# Side-chain changes in a minibinder against a DUF1638 protein

The target is a DUF1638 domain-containing protein from Bacillota.

Target sequence: MNAKKAALITCEAVGAEIEKVAPADLSIKVLEFGLHNHPNKLNQRLRECLDEVEGESGYQVALFAYGLCSNGVVGLKPRRVKVVIPKVDDCISLFLGSRKEYGEQQRRDPGTFYLTKGWIEYGETPLAIYNQEVPWAKKYSPEQIHWVARETIKNYTRVALIKTGAYDTLPYEDYARETADLFGLKYEVLPGSLNLLKKLIYGHWDEDFVVVEPGTEITQEMFL

Starting binder: MSLFKMTEEEIEKLIDRIVEKLIKSLSKEEQEKKRKGVKNIIRDRIYFSAFWDSYLIEIVLENN

Predicted structure:
């Protein structure tokens, strides 16, 4: 088997995990976190990244550190490369290391707010909104923001920090605990895993992956 | 369950439903006073915060 030249396309919020497991010579394209709010933009940016990979000589595989992501990957159609995507619904499953574990956590406590380093640093967390640290929140009075924040969080029961093993989690545990304390939620630390990302990057594409051959359009049904 | 497939009209109706559920416990006088401000905040959150959009939708659907 000749050595496959692969490019990885990832969200910046997965960056710490990718950095931990990826070989130094892996080509990585990083997309901004905010695309999760705009699945059509995510789809467009993924298409652009795929086109770039296919336009460069020698690539055989595009690896997506994404899941179905509200159908953000649906409709993409590689022409010359294989596309490999974890068979998961979103990035939470990616951090937990399996779709099954995510389902278990949701059944155990459906009102869970999950955090990682990447989500804390790049996302608009409940604490960041409450403290008016995000730009759009600054135009409202603290009284308005605090009331809405507390009313929307009432259906939550738990803040869960996922330990993926990629970094020292202590500062992020403190952040997650502060969030839980402010809103009166349970605080838990959940074991995560880098195994799904390792399998993606190092070519162990079993039943936990969607493997898309050139000329095949990605469909929602492939993630069933 | 995802905003990805909703029209702007459907999103606005969803926002209204979220707002009415959030203010329901207030007196009618306070509901009228707060409705517009709460709606603006919820709209901005749905459009800018990835962490919250699916959960805000579940508030309305009551699939607890």
């Amino acid at each position: 088997m000749n050595a496959k030249k692969a490019a990885l396309i990832t969200c910046e919020a997965v960056g710490a995990e990718i950095e931990k497991v990826a070989p130094a010579d892996l080509s990585i394209k990083v997309l901004e976190f905010g695309l999760h709010n705009h699945p059509n933009k995510l789809n467009q940016r993924l298409r652009e990244c795929l086109d770039e990979v296919e336009g460069e000589s020698g690539y055989q595989v595009a690896l997506f550190a994404y899941g179905l992501c509200s159908n953000g990957v649906v409709g993409l159609k590689p022409r010359r490369v294989k596309v490999v995507i974890p068979k998961v619904d979103d990035c939470i499953s990616l951090f937990l290391g399996s779709r099954k574990e995510y389902g278990e956590q949701q059944r155990r406590d459906p009102g869970t707010f999950y955090l990682t380093k990447g989500w804390i640093e790049y996302g608009e967390t409940p604490l960041a909104i409450y403290n008016q640290e995000v730009p759009w929140a600054k135009k409202y009075s603290p009284e308005q923001i605090h009331w809405v924040a507390r009313e929307t969080i009432k259906n939550y029961t738990r803040v869960a920090l996922i330990k993926t093993g990629a970094y020292d989690t202590l500062p992020y545990e403190d952040y997650a605990r502060e969030t839980a304390d402010l809103f009166g939620l349970k605080y838990e630390v959940l074991p995560g895993s880098l195994n799904l990302l390792k399998k993606l990057i190092y070519g162990h594409w079993d039943e936990d992956f969607v493997v898309v051959e050139p000329g095949t359009e990605i469909t929602q049904e492939m993630f069933l | 369950m995802s905003l990805f497939k909703m029209t702007e009209e459907e999103i606005e109706k969803l926002i209204d439903r979220i707002v009415e559920k959030l203010i329901k416990s207030l007196s009618k006088e306070e509901q009228e006073k707060k409705r517009k401000g709460v709606k603006n905040i919820i709209r901005d959150r749905i459009y800018f915060s990835a962490f919250w959009d699916s959960y805000l939708i579940e508030i309305v659907l009551e699939n607890n």

Every structure and outcome described here comes from computational prediction, and none has been measured.

## I23Y + N40F

What happens when binder helices 1 and 2 each gain an aromatic ring? The pair is predicted to be very harmful. Binder I23 originally rests on target W147, and binder N40 makes a backbone hydrogen bond to target Y140. The variant has no reliable placement, perhaps because the rings crowd these sites.

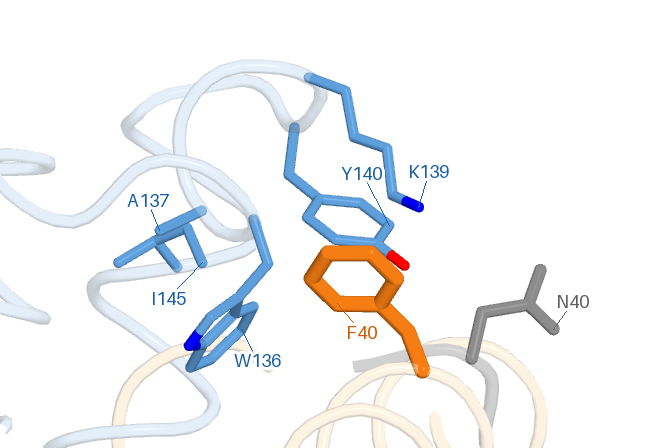
N40F overlaid on the earlier pose near target Y140, with the old side chain gray, the new one orange and target residues blue. Dashes in these pictures mark polar contacts in a single prediction; the description keeps to bonds found in a majority of the models.

## D44K + F51G

How does the binder take a charge reversal in helix 2 and a glycine in helix 3? The predicted damage is severe. D44 forms a salt bridge with target K139, while F51 lies against target F113 and W119. Lysine may repel K139 and glycine gives up the ring, so either could explain why no convincing complex emerges.

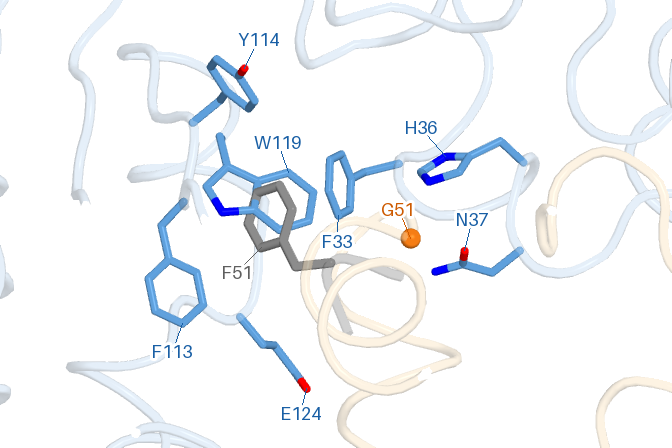
F51G beside target F113, W119 and E124.

## K5E + S54E

Do glutamates in the opening loop and helix 3 make a difference? They are predicted to be helpful, and both enter the working design. Position 5 loses a faint contact with target N71, and position 54 begins to graze target H36 and S70. Binder W52 also settles against target F113, which may matter more than those light touches.

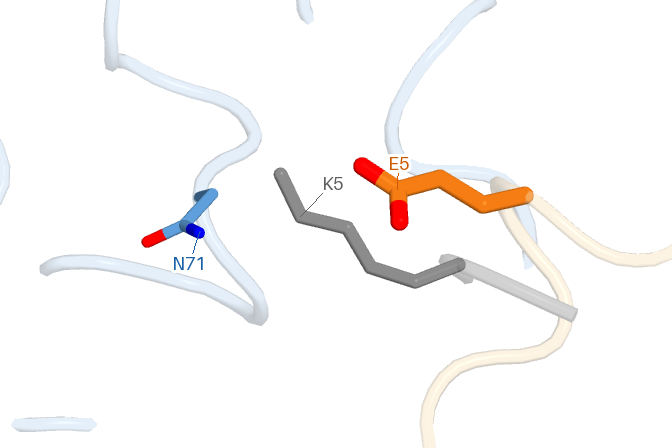
K5E near target N71.

## I41Y + N64L

What about tyrosine in helix 2 and leucine at the binder's tail? This step is predicted to be highly damaging, leaving the binding mode uncertain. I41 nestles among target Y140, Q144, I145 and V148, whereas N64 has no lasting partner. An oversized ring at 41 is therefore the likelier cause.

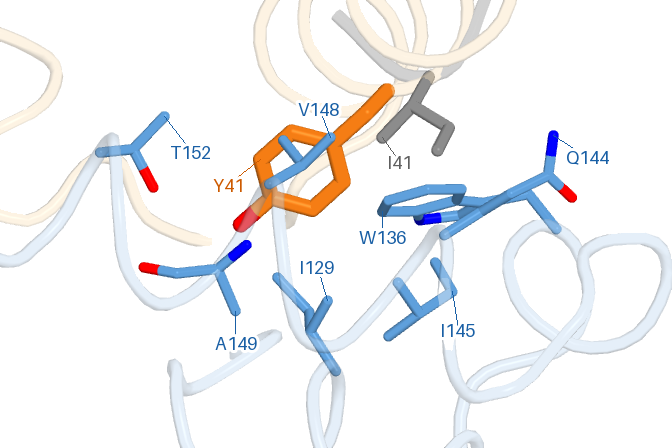
I41Y overlaid on the earlier pose near target Q144, I145 and V148.

## F4T + L22R

Suppose two hydrophobic binder residues become polar: what follows? Great harm is predicted, with no dependable pose. F4, in the opening loop, covers target P39, and L22 in helix 1 meets target E151 and T152. A small threonine and a charged arginine probably replace that packing poorly.

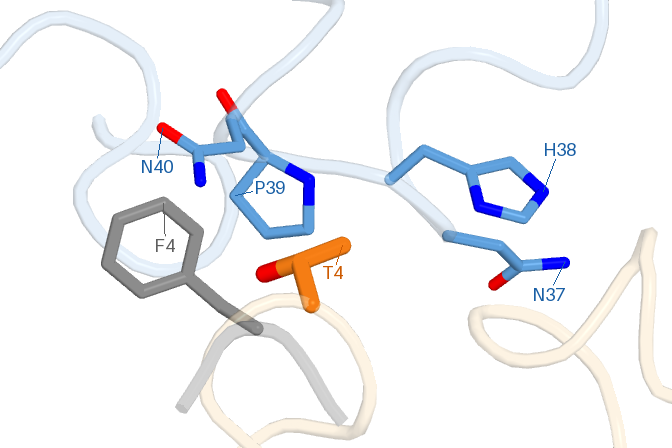
F4T overlaid on the earlier pose near target N37 and P39.

## I41L + F51E

How do leucine at binder position 41 and glutamate at 51 fare? Together they are predicted to be harmful. L41 keeps all of isoleucine's neighbors. E51 gains a hydrogen bond to the target's E124 backbone but leaves F113 and W119, suggesting that the bond does not repay the lost aromatic packing.

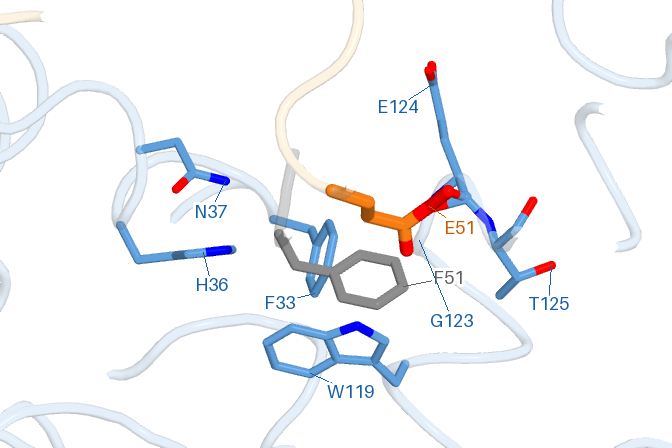
F51E beside target F33, G123 and E124.

## I23V + R45L

What comes of trimming binder residue 23 and removing a charge from helix 2? The combination is predicted to be advantageous, and the working design takes both changes. V23 only brushes target W147, while L45 keeps arginine's contact with target W136 and adds I129. Binder L22 now reaches W147 too, possibly compensating for the smaller valine.

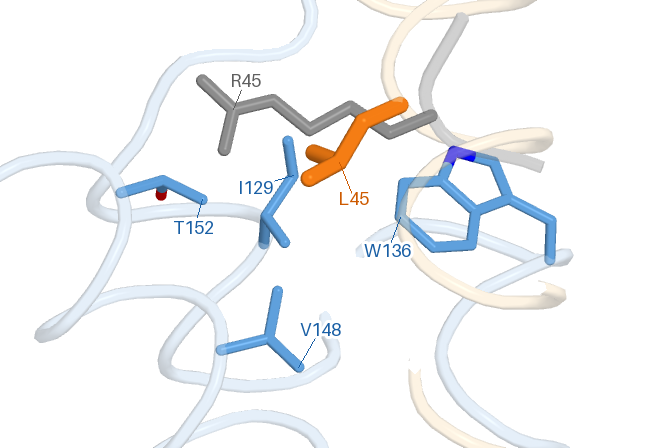
R45L beside target I129 and W136.

## I41F + I42Q

What if the adjacent isoleucines of binder helix 2 become phenylalanine and glutamine? The result is predicted to be very damaging, and the binder cannot be placed with confidence. I42 only skims target V148 and T152, but I41 is closely surrounded. As with tyrosine, a ring at 41 may not fit.

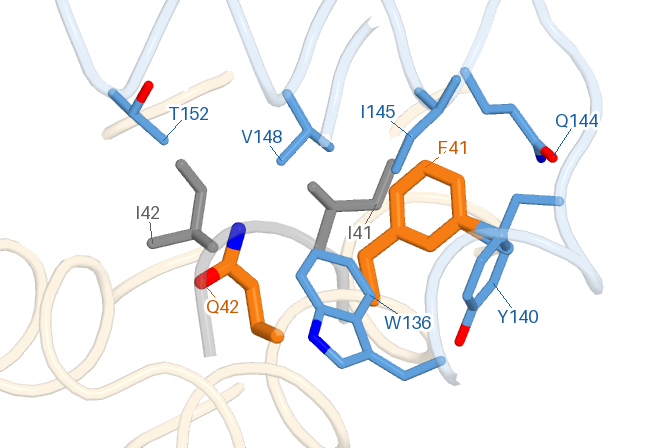
I41F + I42Q near target Y140, I145, V148 and T152.

## L22A + F51L

How do smaller hydrophobic side chains serve in binder helices 1 and 3? They are predicted to be strongly harmful. A22 scarcely reaches target W147 and E151 and loses T152. L51 still meets target F113 and W119 but gives up L115, E124 and P126. Size seems to matter alongside hydrophobicity.

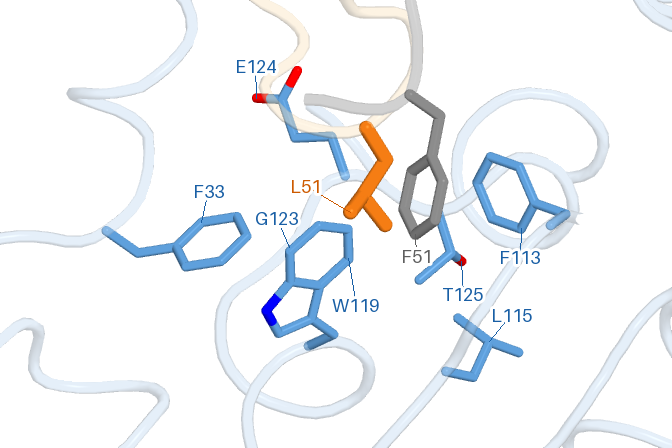
F51L beside target F113, L115 and W119.

## S25K + L45R

What does a loop lysine do when arginine returns to binder position 45? The pair is predicted to be helpful and joins the working design. Neither serine nor lysine at 25 holds a target contact. R45 trades target I129 for packing and a hydrogen bond with T152, while binder F48 and F51 gain backbone hydrogen bonds to target N37. Since the opposite swap also belongs to a helpful pair, arginine cannot take the credit alone.

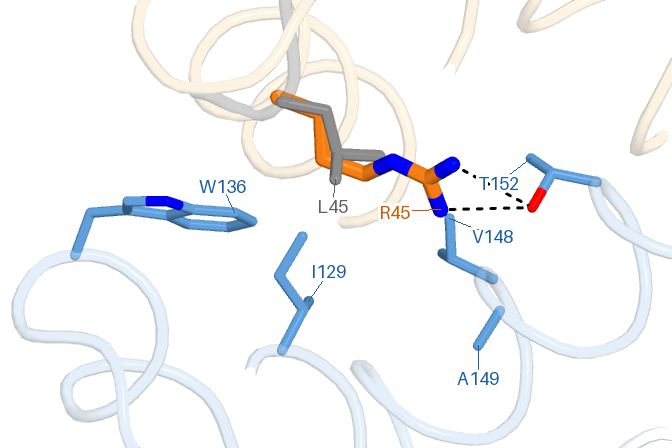
L45R beside target I129, W136 and T152.

## F48L + F51N

Does it matter if two binder phenylalanines lose their rings? Heavy damage is predicted. L48 stays on target W136, but N51 leaves target I92 and W119 for F33, and both positions lose their backbone bonds to target N37. Binder W52 also loses contacts, so the disturbance appears to spread.

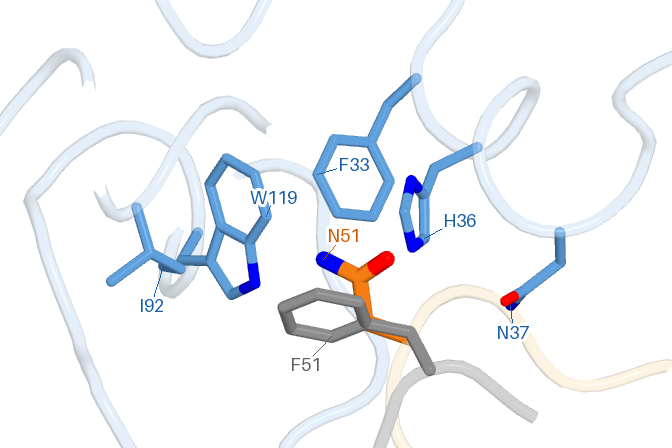
F51N near target F33, N37, I92 and W119.

## S49H + D53L

What is the effect of histidine just before binder helix 3 and leucine within it? This step is predicted to be very harmful, with no trustworthy pose. S49 lightly touches target N37, E124, I129 and W136, and D53 grazes target Y156. Such faint contacts do not explain the loss.

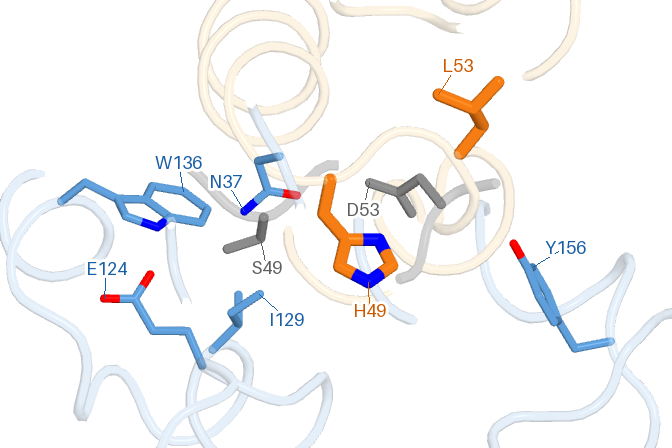
S49H + D53L overlaid on the earlier pose near target N37, E124 and Y156.

## S49H + W52H

And if that histidine comes with another at binder position 52? The pairing is predicted to be severely damaging. W52 now spreads across target F113, L115, W119 and P126 and hydrogen-bonds to the backbone of G123 and E124. Of these, H52 retains only F113 and P126. H49 gains a backbone bond to target N37, but binder A50 and F51 lose theirs.

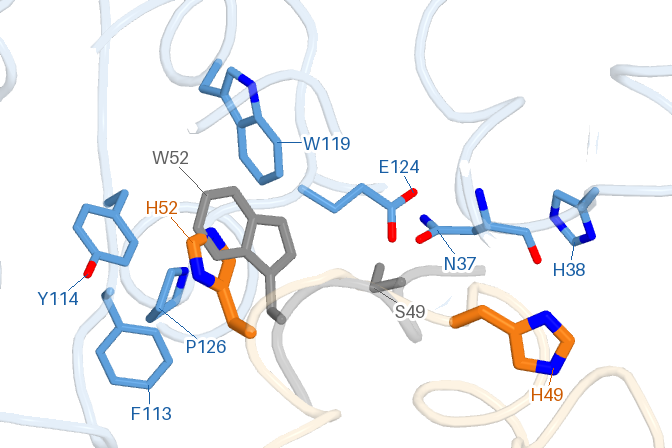
S49H + W52H near target N37, F113, W119 and P126.

## V23L + I41E

How does the binder respond to leucine at 23 and an acid at 41? The predicted harm is large, and no clear docking remains. V23 makes only glancing contact with target W147. Glutamate is the stronger suspect, because it would put a charge against the target's nonpolar I145 and V148.

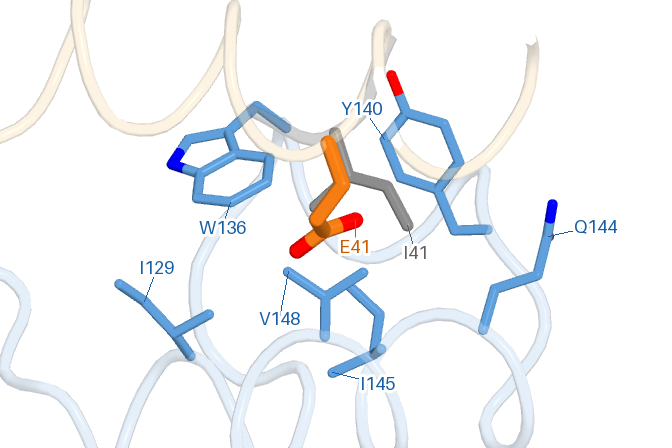
I41E overlaid on the earlier pose near target Y140, I145 and V148.

## L26V + D44N

What do two conservative changes do to the binder? They are predicted to be highly damaging, leaving its position unresolved. Loop residue L26 leans on target W147, which valine may not reach. Asparagine could preserve D44's hydrogen bond to target Y140, but not its salt bridge with K139.

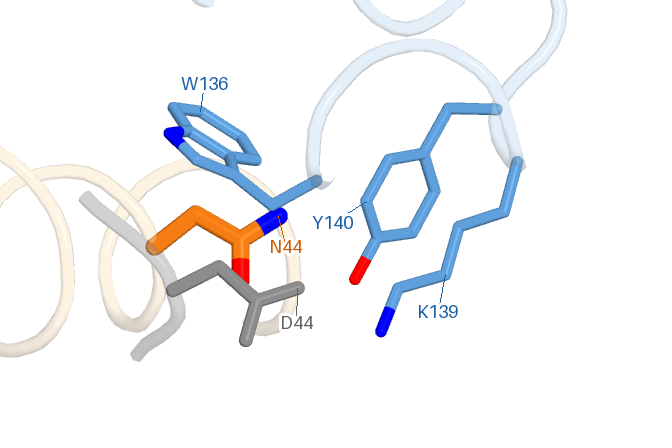
D44N overlaid on the earlier pose near target W136, K139 and Y140.

## S49D + W52L

Where do aspartate at binder position 49 and leucine at 52 lead? This combination is predicted to be very harmful. D49, like serine, makes only slight contacts. L52 keeps target F113 and P126 but loses L115, W119 and the bonds to G123 and E124. The resemblance to H52 points to the missing tryptophan.

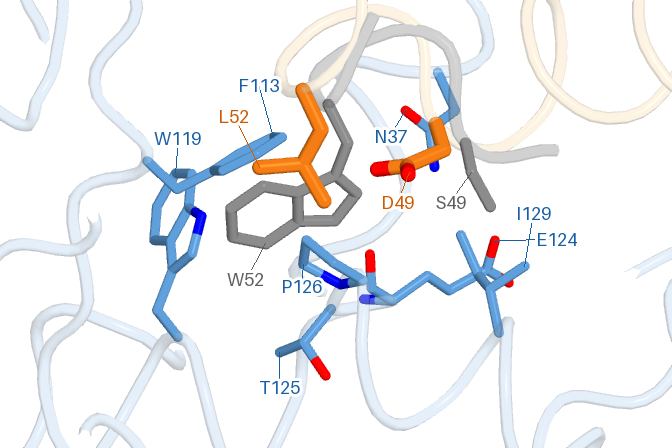
S49D + W52L near target N37, F113, W119 and P126.

## The resulting design

The best design comes from the S25K + L45R step and is predicted to be far better than the start. It carries K5E + I23V + S25K + S54E, with its original R45 restored.

Final binder: MSLFEMTEEEIEKLIDRIVEKLVKKLSKEEQEKKRKGVKNIIRDRIYFSAFWDEYLIEIVLENN

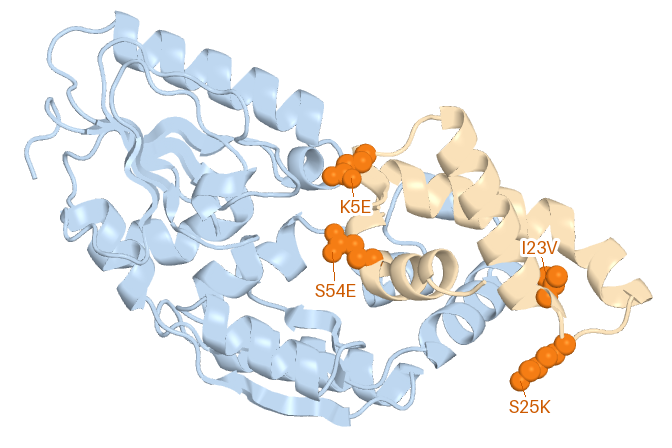
The final complex, with the target pale blue, the binder pale orange and side chains that differ from the start as orange spheres.

## What this target wants

The predictions favor large aromatics at binder positions 51 and 52, facing the target patch around F113 and W119, with nearby backbone bonds to target N37. In helix 2 they favor an aliphatic residue at 41 against target I145 and V148, and an acid at 44 opposite target K139. Arginine or leucine at 45 can cover target W136, while leucines at 22 and 26 suit target W147.

Because every step pairs two changes, these preferences are inferences. They argue against rings or an acid at 41, removing the negative charge at 44, and shrinking the side chains at 22, 51 or 52.